# Nanobody substitutions against an AhpD family core domain

A histidine at the end of a helix is the landmark of this site, and the starting nanobody reaches it with both CDR1 and CDR3. The target is the alkylhydroperoxidase AhpD family core domain protein from Desulfitobacteriaceae. All structures and binding effects here come from computation, not measurement.

Target sequence: MPNVELLSEDSVSPEVQEIFAQLKEKHGEIPAPFRAMAHHPKYLKLVLNKMETVMGSDVLDLPTKLAIAFAVSTLNKCDFCISMYAKQLHGVGFTEQQLIEILAVIDFVTAMNHFNNGMLVKPE

Starting nanobody: EVQLQASGGGLVQAGGSLRLSCAASRSILSPYISGWYRQAPGKQRELVASIWKRNKTYYPDSVKGRFAISRDNAENTVYLQMNSLKPEDTAVYYCNTFTWAFADFWGQGTQVTVSS

Here is the predicted structure of the unmutated complex.
């Protein structure tokens, strides 16, 4: 159960109603994280602007951003995010073998991190 | 709730062409990734074309050069032009659209049958 009510269009202030109307017009639905954030409208607006800037930018191509997002989500153990980014990686042409290779890279690098941290190995 | 509707399938002879359309039940102004998938009986659903920002596209080798995906943002419609069709292209074709990282929508399929 979420720690706060996931607000719906029917239960929000006029300010949030306009934000939700724009989200629904633009994206067809109001995702659950934004329904939770709607208890704090100023913060919700900041998050929406950040998302537009970061995911809308062309400085890194979308497949690269999705691989990064998948790796971060895996390490942070966010099941919701892991599932969604894996679907999007498939949607931009990643094969099942390529998804496994992403996890193999995560596994290898994490193991080296544990070794270096455990033995206090430092760059010279 | 937004639903996608795929249409334009049918029976066609090998070497022929079809154009599939995927329309949303209502307007979605910022599609993130849109794609076409197909599923033949007894096989897994496979991606055959996708399109995202700046009209970047992906095609697997099995259809590259024969299929073309396009998007009409004004009509909220995604198209799949299928040329030089082969019997192995026979499948139910589905369309899909992601909006941001949090939401995806799938359409009902349309049957494409390619006879020799």
């Amino acid at each position: 159960m979420p720690n706060v009510e996931l607000l719906s269009e029917d239960s929000v202030s006029p300010e949030v109603q306009e934000i939700f109307a724009q989200l629904k017009e633009k994206h067809g639905e109001i995702p659950a994280p934004f329904r939770a954030m709607a208890h704090h409208p100023k913060y919700l607006k900041l998050v929406l602007n950040k998302m537009e800037t970061v995911m809308g930018s062309d400085v890194l191509d979308l497949p690269t951003k999705l691989a990064i997002a998948f790796a971060v989500s895996t390490l942070n153990k966010c099941d919701f995010c892991i599932s969604m980014y894996a679907k999007q990686l498939h949607g931009v042409g990643f094969t099942e073998q390529q998804l496994i290779e992403i996890l193999a890279v995560i596994d290898f690098v994490t193991a080296m991190n544990h070794f270096n941290n455990g033995m206090l190995v430092k760059p010279e | 709730e937004v639903q996608l509707q795929a249409s334009g399938g049918g029976l066609v002879q090998a070497g022929g062409s079809l154009r599939l359309s995927c329309a949303a039940s209502r307007s979605i102004l910022s599609p993130y990734i849109s794609g076409w998938y197909r599923q033949a009986p007894g096989k897994q659903r496979e991606l055959v074309a996708s399109i995202w920002k700046r009209n970047k596209t992906y095609y697997p080798d099995s259809v590259k050069g024969r299929f073309a995906i396009s998007r009409d943002n004004a009509e909220n419609t995604v198209y799949l032009q299928m040329n030089s069709l082969k019997p192995e292209d026979t499948a139910v074709y589905y369309c899909n659209t992601f909006t941001w990282a949090f939401a995806d929508f799938w359409g009902q399929g349309t049957q494409v049958t390619v006879s020799s």

Numbering is sequential along each chain, with no antibody scheme. The histidine is target H27. Substitutions are always in the nanobody, and the residues they contact are the target's. Each trial modifies the baseline, the best design so far, and is compared with it.

## Trial 1: P31D, Y58F

P31 in CDR1 has no steady contact, while Y58 in CDR2 lies against target V92 and G93. The variant outperforms the starting design in silico and becomes the baseline.

D31 also stays clear of the target, and F58 keeps the same partners, so the hydroxyl seems dispensable. Nanobody S27 gains hydrogen bonding to target E25, perhaps because removing the proline lets CDR1 settle differently.

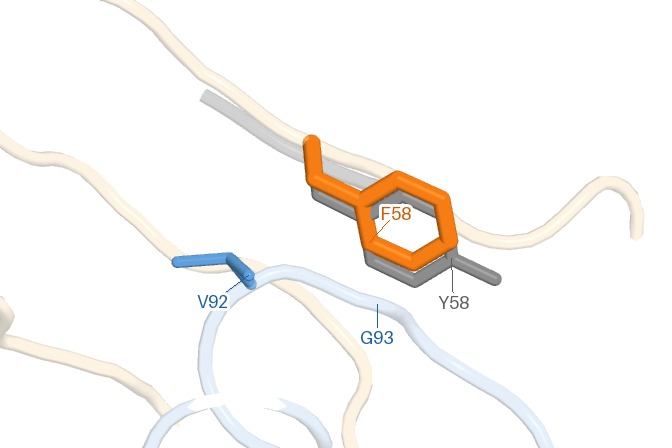
Y58F beside target V92 and G93, with the old side chain gray, the new one orange and target residues blue. In every panel, a dashed line is a polar contact in that particular model; a bond that most other predictions lack is treated as absent in the text.

## Trial 2: I28A, F98P, T99I

I28 in CDR1 touches target K26 and H27. In CDR3, F98 covers M84, K87 and Q88, and T99 hydrogen-bonds to H27. Computed binding drops sharply.

The pose shifts, A28 and P98 only graze the target, and I99 touches H27 without the hydrogen bond. Lost packing and proline's backbone constraint are both plausible causes.

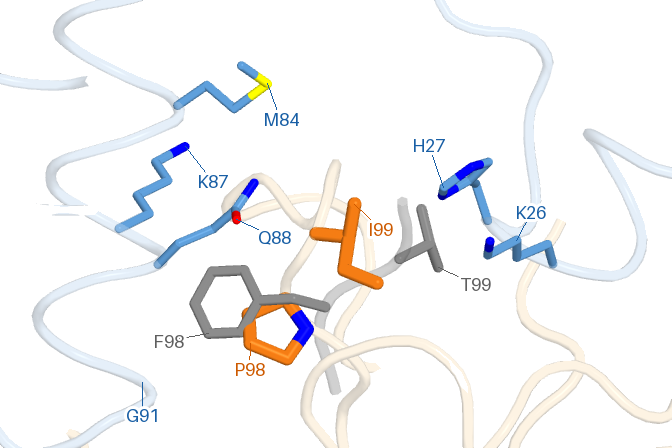
F98P and T99I near target H27, M84, K87 and Q88.

## Trial 3: F58Y, F102Y, D104E

F58 rests on target V92 and G93. In CDR3, F102 meets F80, M84 and Y85, while D104 brushes M84 and K87. Computed binding is essentially unchanged, and the baseline stays.

Y58 keeps its partners, Y102 adds a hydrogen bond to Y85, and E104 forms a salt bridge with K87. Contacts lost in CDR1 and CDR2 may offset these additions.

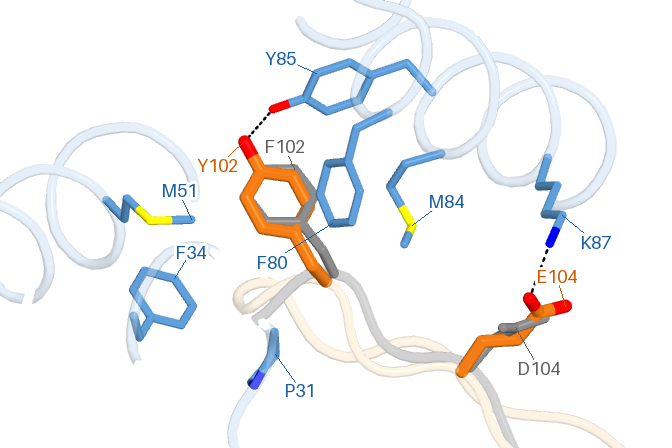
F102Y and D104E with target F80, M84, Y85 and K87.

## Trial 4: K53N, W100R, F102G

K53 in CDR2 hydrogen-bonds to the target's G56 backbone and touches D58. W100 in CDR3 contacts H27, M55 and G56, and F102 meets F80, M84 and Y85. The result is expected to be a stronger binder, so all three substitutions carry forward.

R100 lies along M51 and M55 and forms a salt bridge with E52, while N53 and G102 make little contact. Nanobody D104 now pairs with target K87. Arginine plausibly suits methionines bordered by an acid, and glycine may let the loop adjust.

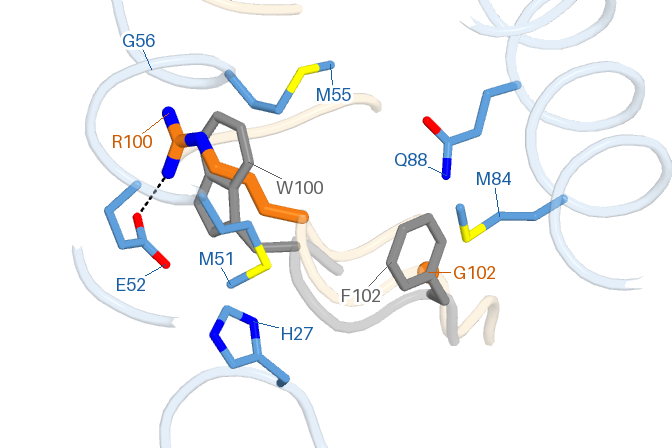
W100R and F102G with target M51, E52, M55 and M84.

## Trial 5: F58L, F98Y, T99F

F58 covers target V92 and G93, F98 sits on K87 and Q88, and T99 touches H27. This combination underperforms in silico.

L58 loses V92, although Y98 adds G91 and F99 reaches K26 and the Q88 backbone region through a hydrogen bond. Nanobody I28 and A101 both lose H27, suggesting that the bulky F99 crowds its neighbors away.

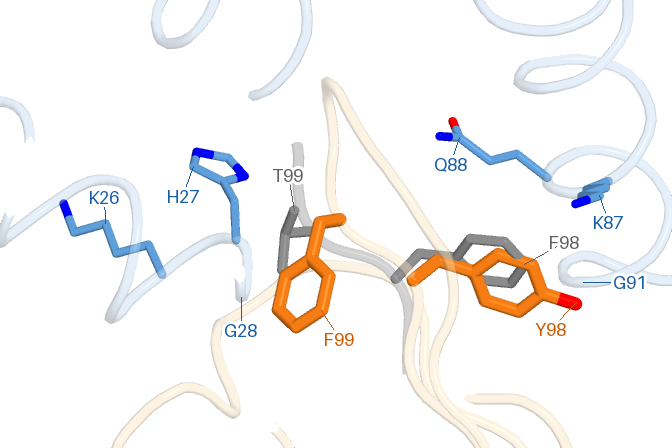
T99F and F98Y near target K26, H27, K87 and Q88.

## Trial 6: S27T, T99N, R100F

S27 in CDR1 skims target E25 and K26, T99 touches H27, and R100 contacts M51 and M55 and pairs with E52. Computed binding goes down.

T27 changes little, and N99 hydrogen-bonds to the H27 backbone. F100 keeps the methionines and reaches H27 and G56, but cannot form the E52 salt bridge, a likely cost.

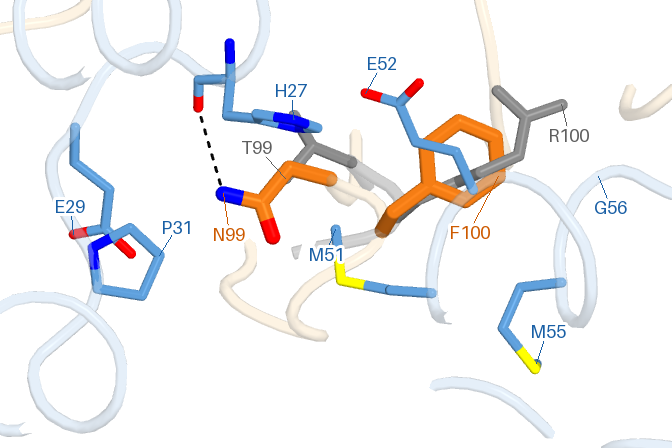
R100F and T99N with target H27, M51, E52 and M55.

## Trial 7: F98H, D104W, F105S

In CDR3, F98 lies on target K87 and Q88, D104 pairs with K87, and F105 covers H27 and G28. A weaker binder is expected.

H98 keeps its partners, W104 touches K87 without a charge pair, and S105 has no steady contact. Losing either the salt bridge or the ring at 105 could account for the decline.

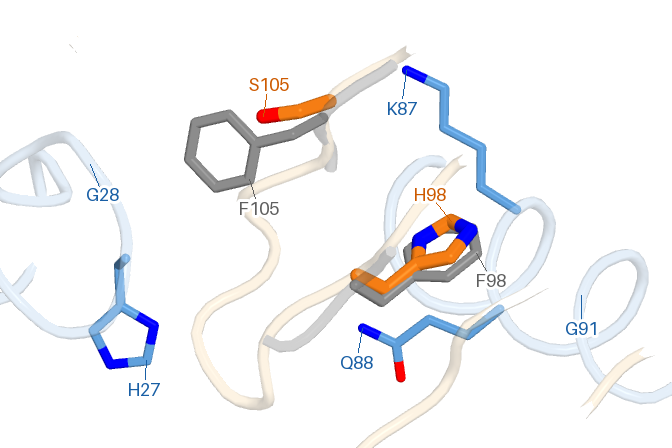
F98H and F105S near target H27, G28, K87 and Q88.

## Trial 8: I33L, A103G, D104E

I33 in CDR1 contacts target L62, Q88, G91 and V92. In CDR3, A103 touches E29 and D104 pairs with K87. Computed binding goes up, making this the new baseline.

L33 gives up L62, G103 only brushes E29, and E104 keeps the salt bridge. Elsewhere, nanobody R26 hydrogen-bonds to the target's K24 backbone, framework L47 meets G91, and F105 reaches E29. The gain may reflect better overall seating and cannot be assigned to one substitution.

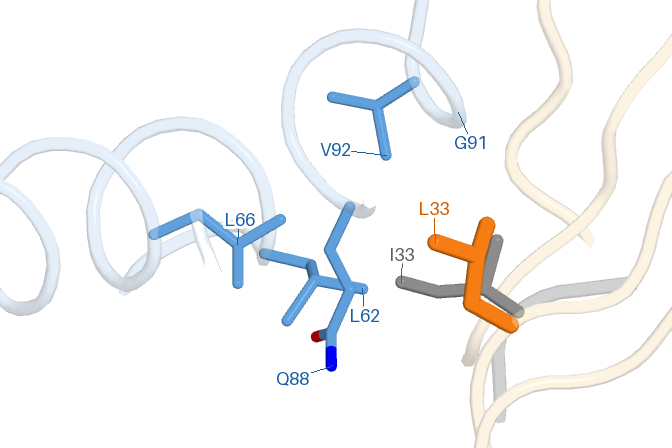
I33L among target L62, Q88, G91 and V92.

## Trial 9: S27Q, L33F, R54G

S27 hydrogen-bonds to target E25, L33 fits against Q88, G91 and V92, and R54 in CDR2 forms a salt bridge with D58. In silico, the variant underperforms the baseline.

Q27 still bonds to E25 and F33 adds L62, but G54 has no steady contact. Leaving D58 uncovered may hurt, as may the larger ring at 33.

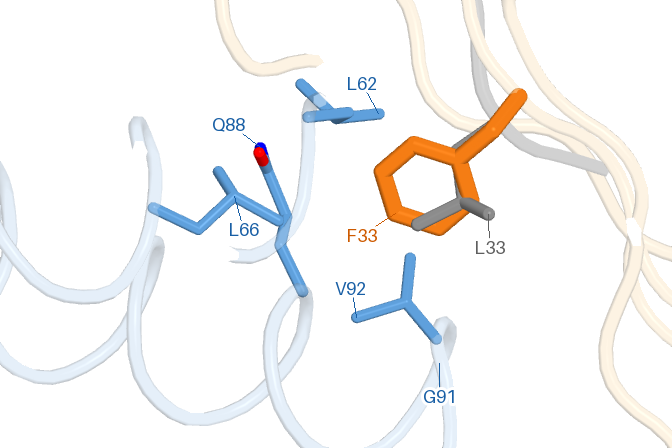
L33F with target L62, Q88, G91 and V92.

## Trial 10: F58W, G102R, F105V

F58 touches target V92 and G93, G102 grazes E29, F80 and M84, and F105 spans H27, G28 and E29. The design is expected to bind more weakly.

W58 keeps its partners and R102 reaches F80, M84 and Y85, while V105 falls out of steady contact. Filling the space at 102 apparently does not make up for the accompanying changes.

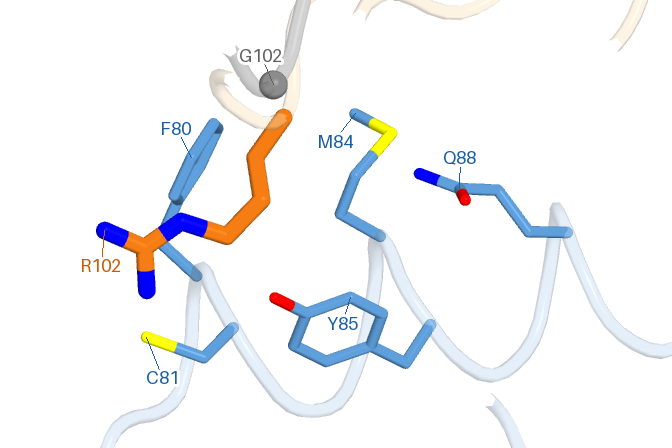
G102R beside target F80, M84 and Y85.

## Trial 11: L33V, G102Q, G103D

L33 contacts target Q88, G91 and V92, while G102 and G103 make only glancing contacts, both near E29. The variant underperforms by a wide margin in silico.

V33 retains only V92. Q102 meets F80 and M84 and hydrogen-bonds to Y85, and D103 sits close to acidic E29. Shorter reach at 33, charge repulsion and a stiffer CDR3 may all contribute.

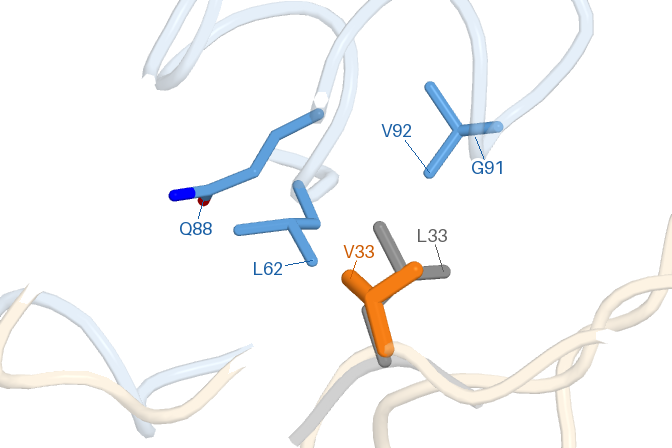
L33V near target Q88, G91 and V92.

## Trial 12: I28V, L29I, R54K

In CDR1, I28 touches target H27 and L29 has no steady partner. R54 pairs with D58. Computed binding holds level, and the baseline is kept.

V28 still touches H27, and I29 stays free. K54 rests on D58 without the salt bridge, so that pairing seems optional when a long, basic side chain remains.

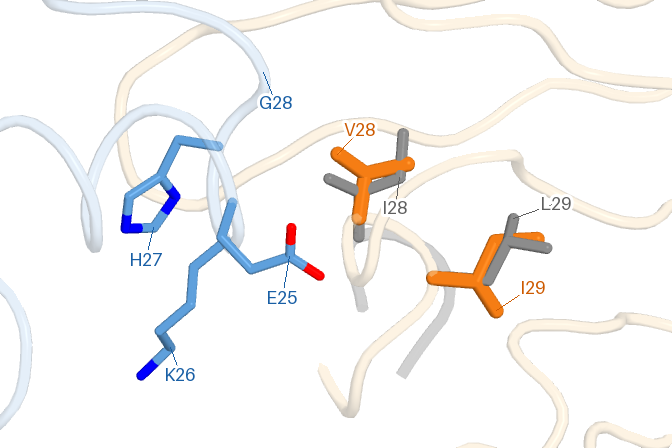
I28V and L29I beside target E25, K26 and H27.

## Trial 13: S50D, F98W

S50 in CDR2 hydrogen-bonds to the target's G91 backbone, and F98 lies on K87 and Q88. A much weaker binder is expected.

D50 touches G91 without the hydrogen bond, W98 adds M84, and nanobody L33 loses G91. A charged aspartate cannot donate a hydrogen bond as serine does and is costly to bury, which makes it a likely cause, though tryptophan's bulk may also matter.

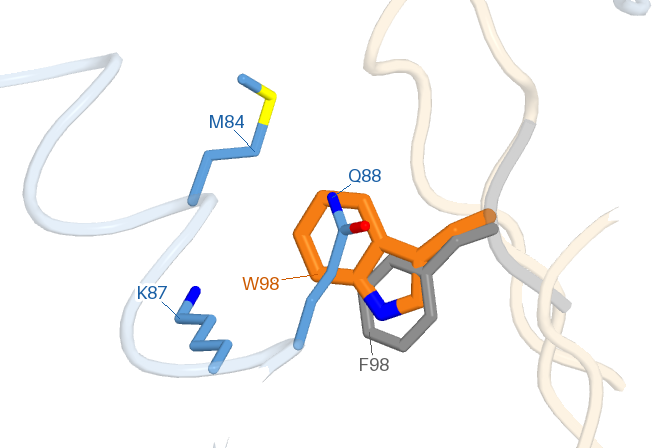
F98W against target M84, K87 and Q88.

## Trial 14: R26Q, L33I, F105E

R26 in CDR1 touches target K24 and E25 and bonds to the K24 backbone. L33 meets Q88, G91 and V92, and F105 spans H27 to E29. Computed binding falls.

Q26 keeps only E25, I33 adds L62, and E105 has no steady contact. Replacing the ring at 105 with an acid near E29 is a plausible cause.

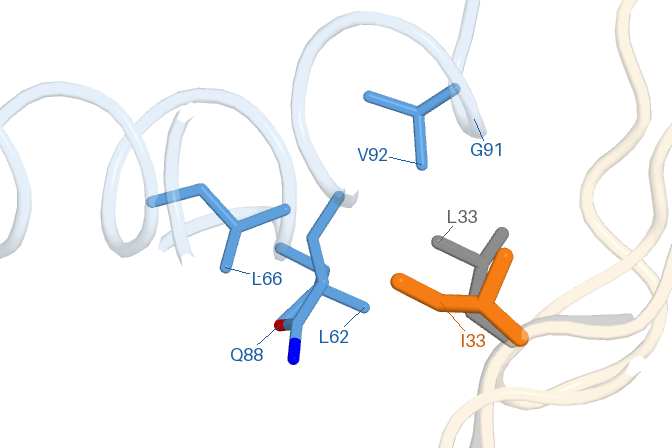
L33I with target L62, Q88, G91 and V92.

## Trial 15: I28V, L29I

I28 rests on target H27, and L29 has no steady contact. The pair performs on a par with the baseline in silico and is not adopted.

V28 keeps H27, and I29 remains free. Trial 12 differs only by R54K and fares the same, so that substitution also appears neutral.

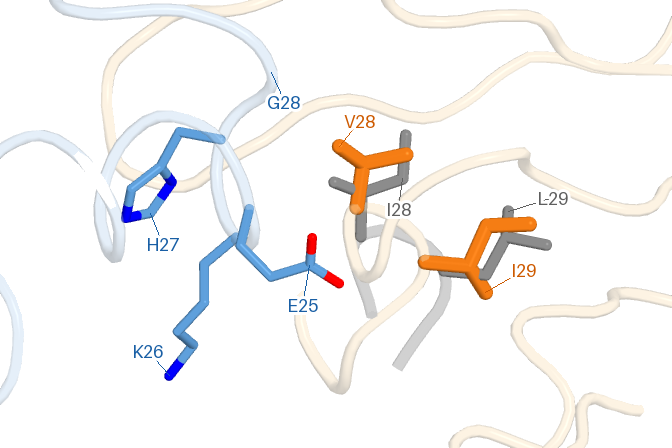
I28V and L29I along target E25 to G28.

## Trial 16: R26T, Y32W

R26 contacts target K24 and E25. Y32 in CDR1 lies against M55, L62 and Q88 and hydrogen-bonds to Q88. Expected binding is about the same, so the baseline stands.

T26 loses K24 but bonds to the E25 backbone. W32 preserves the M55 and L62 contacts and the Q88 hydrogen bond. Both replacements seem to do comparable work, suggesting that K24 is not essential.

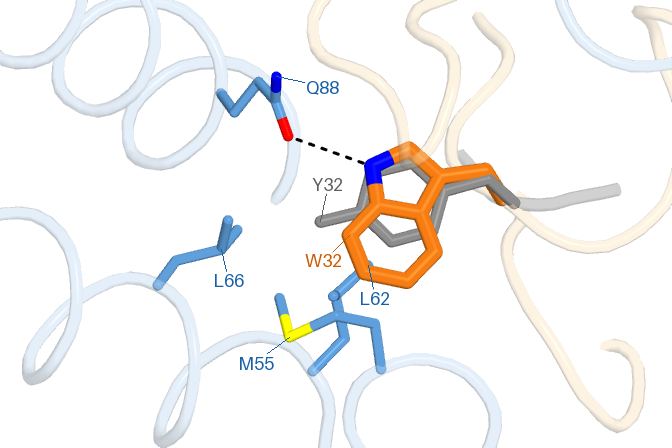
Y32W with target M55, L62 and Q88.

## Trial 17: I28K, D31E, W52R

I28 touches target H27, and D31 has no steady partner. W52 in CDR2 covers L62, P63 and V92 and hydrogen-bonds to D61. These changes underperform in silico.

K28 trades H27 for a backbone hydrogen bond with E25, E31 stays free, and nanobody R26 loses its contacts. R52 forms a salt bridge with D61 but loses V92. This largely nonpolar patch probably suits a broad ring better than a charge.

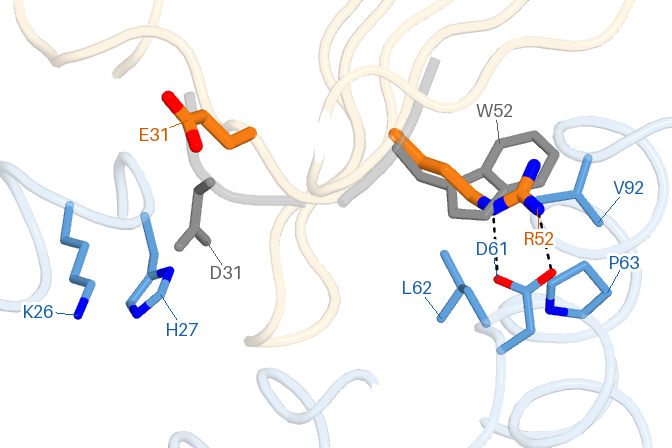
W52R and D31E with target H27, D61, L62, P63 and V92.

## Trial 18: R100K, A101W, G103E

In CDR3, R100 pairs with target E52 and touches M55, A101 meets H27, and G103 brushes E29. Computed binding declines.

K100 preserves the salt bridge, and W101 reaches P31, F34 and M51. However, E103 puts a negative charge near E29, and nanobody F105 loses H27 and G28. Repulsion and displacement of that ring may outweigh the added packing.

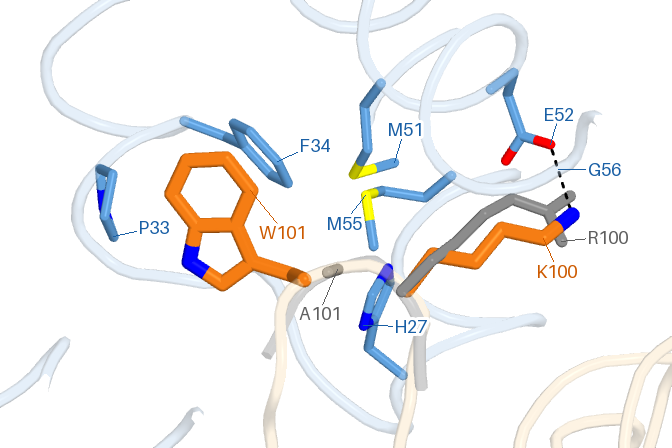
R100K and A101W with target H27, F34, M51, E52 and M55.

## The best design

The design from trial 8 is the best overall. It carries P31D, I33L, K53N, Y58F, W100R, F102G, A103G and D104E, has a confidently predicted interface, and is expected to be a much stronger binder than the start.

Final nanobody: EVQLQASGGGLVQAGGSLRLSCAASRSILSDYLSGWYRQAPGKQRELVASIWNRNKTFYPDSVKGRFAISRDNAENTVYLQMNSLKPEDTAVYYCNTFTRAGGEFWGQGTQVTVSS

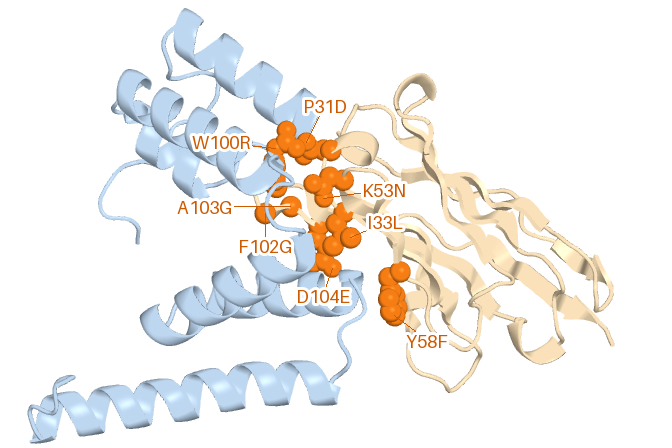
The final complex, with the target pale blue, the nanobody pale orange and side chains that differ from the start shown as orange spheres.

## What the target wants

The predictions favor close, mostly nonpolar packing on two patches. Around target H27, nanobody I28 or V28, T99 and A101 fit beside the ring of F105. Around target L62, Q88 and V92, the favored side chains are tyrosine or tryptophan at 32, leucine at 33, tryptophan at 52, and phenylalanine at 58 and 98. Serine at 50 supplies a small hydrogen-bonding group for the G91 backbone.

Complementary charges border these patches: R100 for target E52, an acid at 104 for K87, and arginine or lysine at 54 for D58. The best design also has glycines at 102 and 103, possibly for loop flexibility.

The predictions disfavor acids at 50 and 103, and every variant that replaces F98 or F105 fares worse. Larger side chains that add contacts do not reliably help. Because the substitutions come in groups, these preferences for individual positions remain inferences.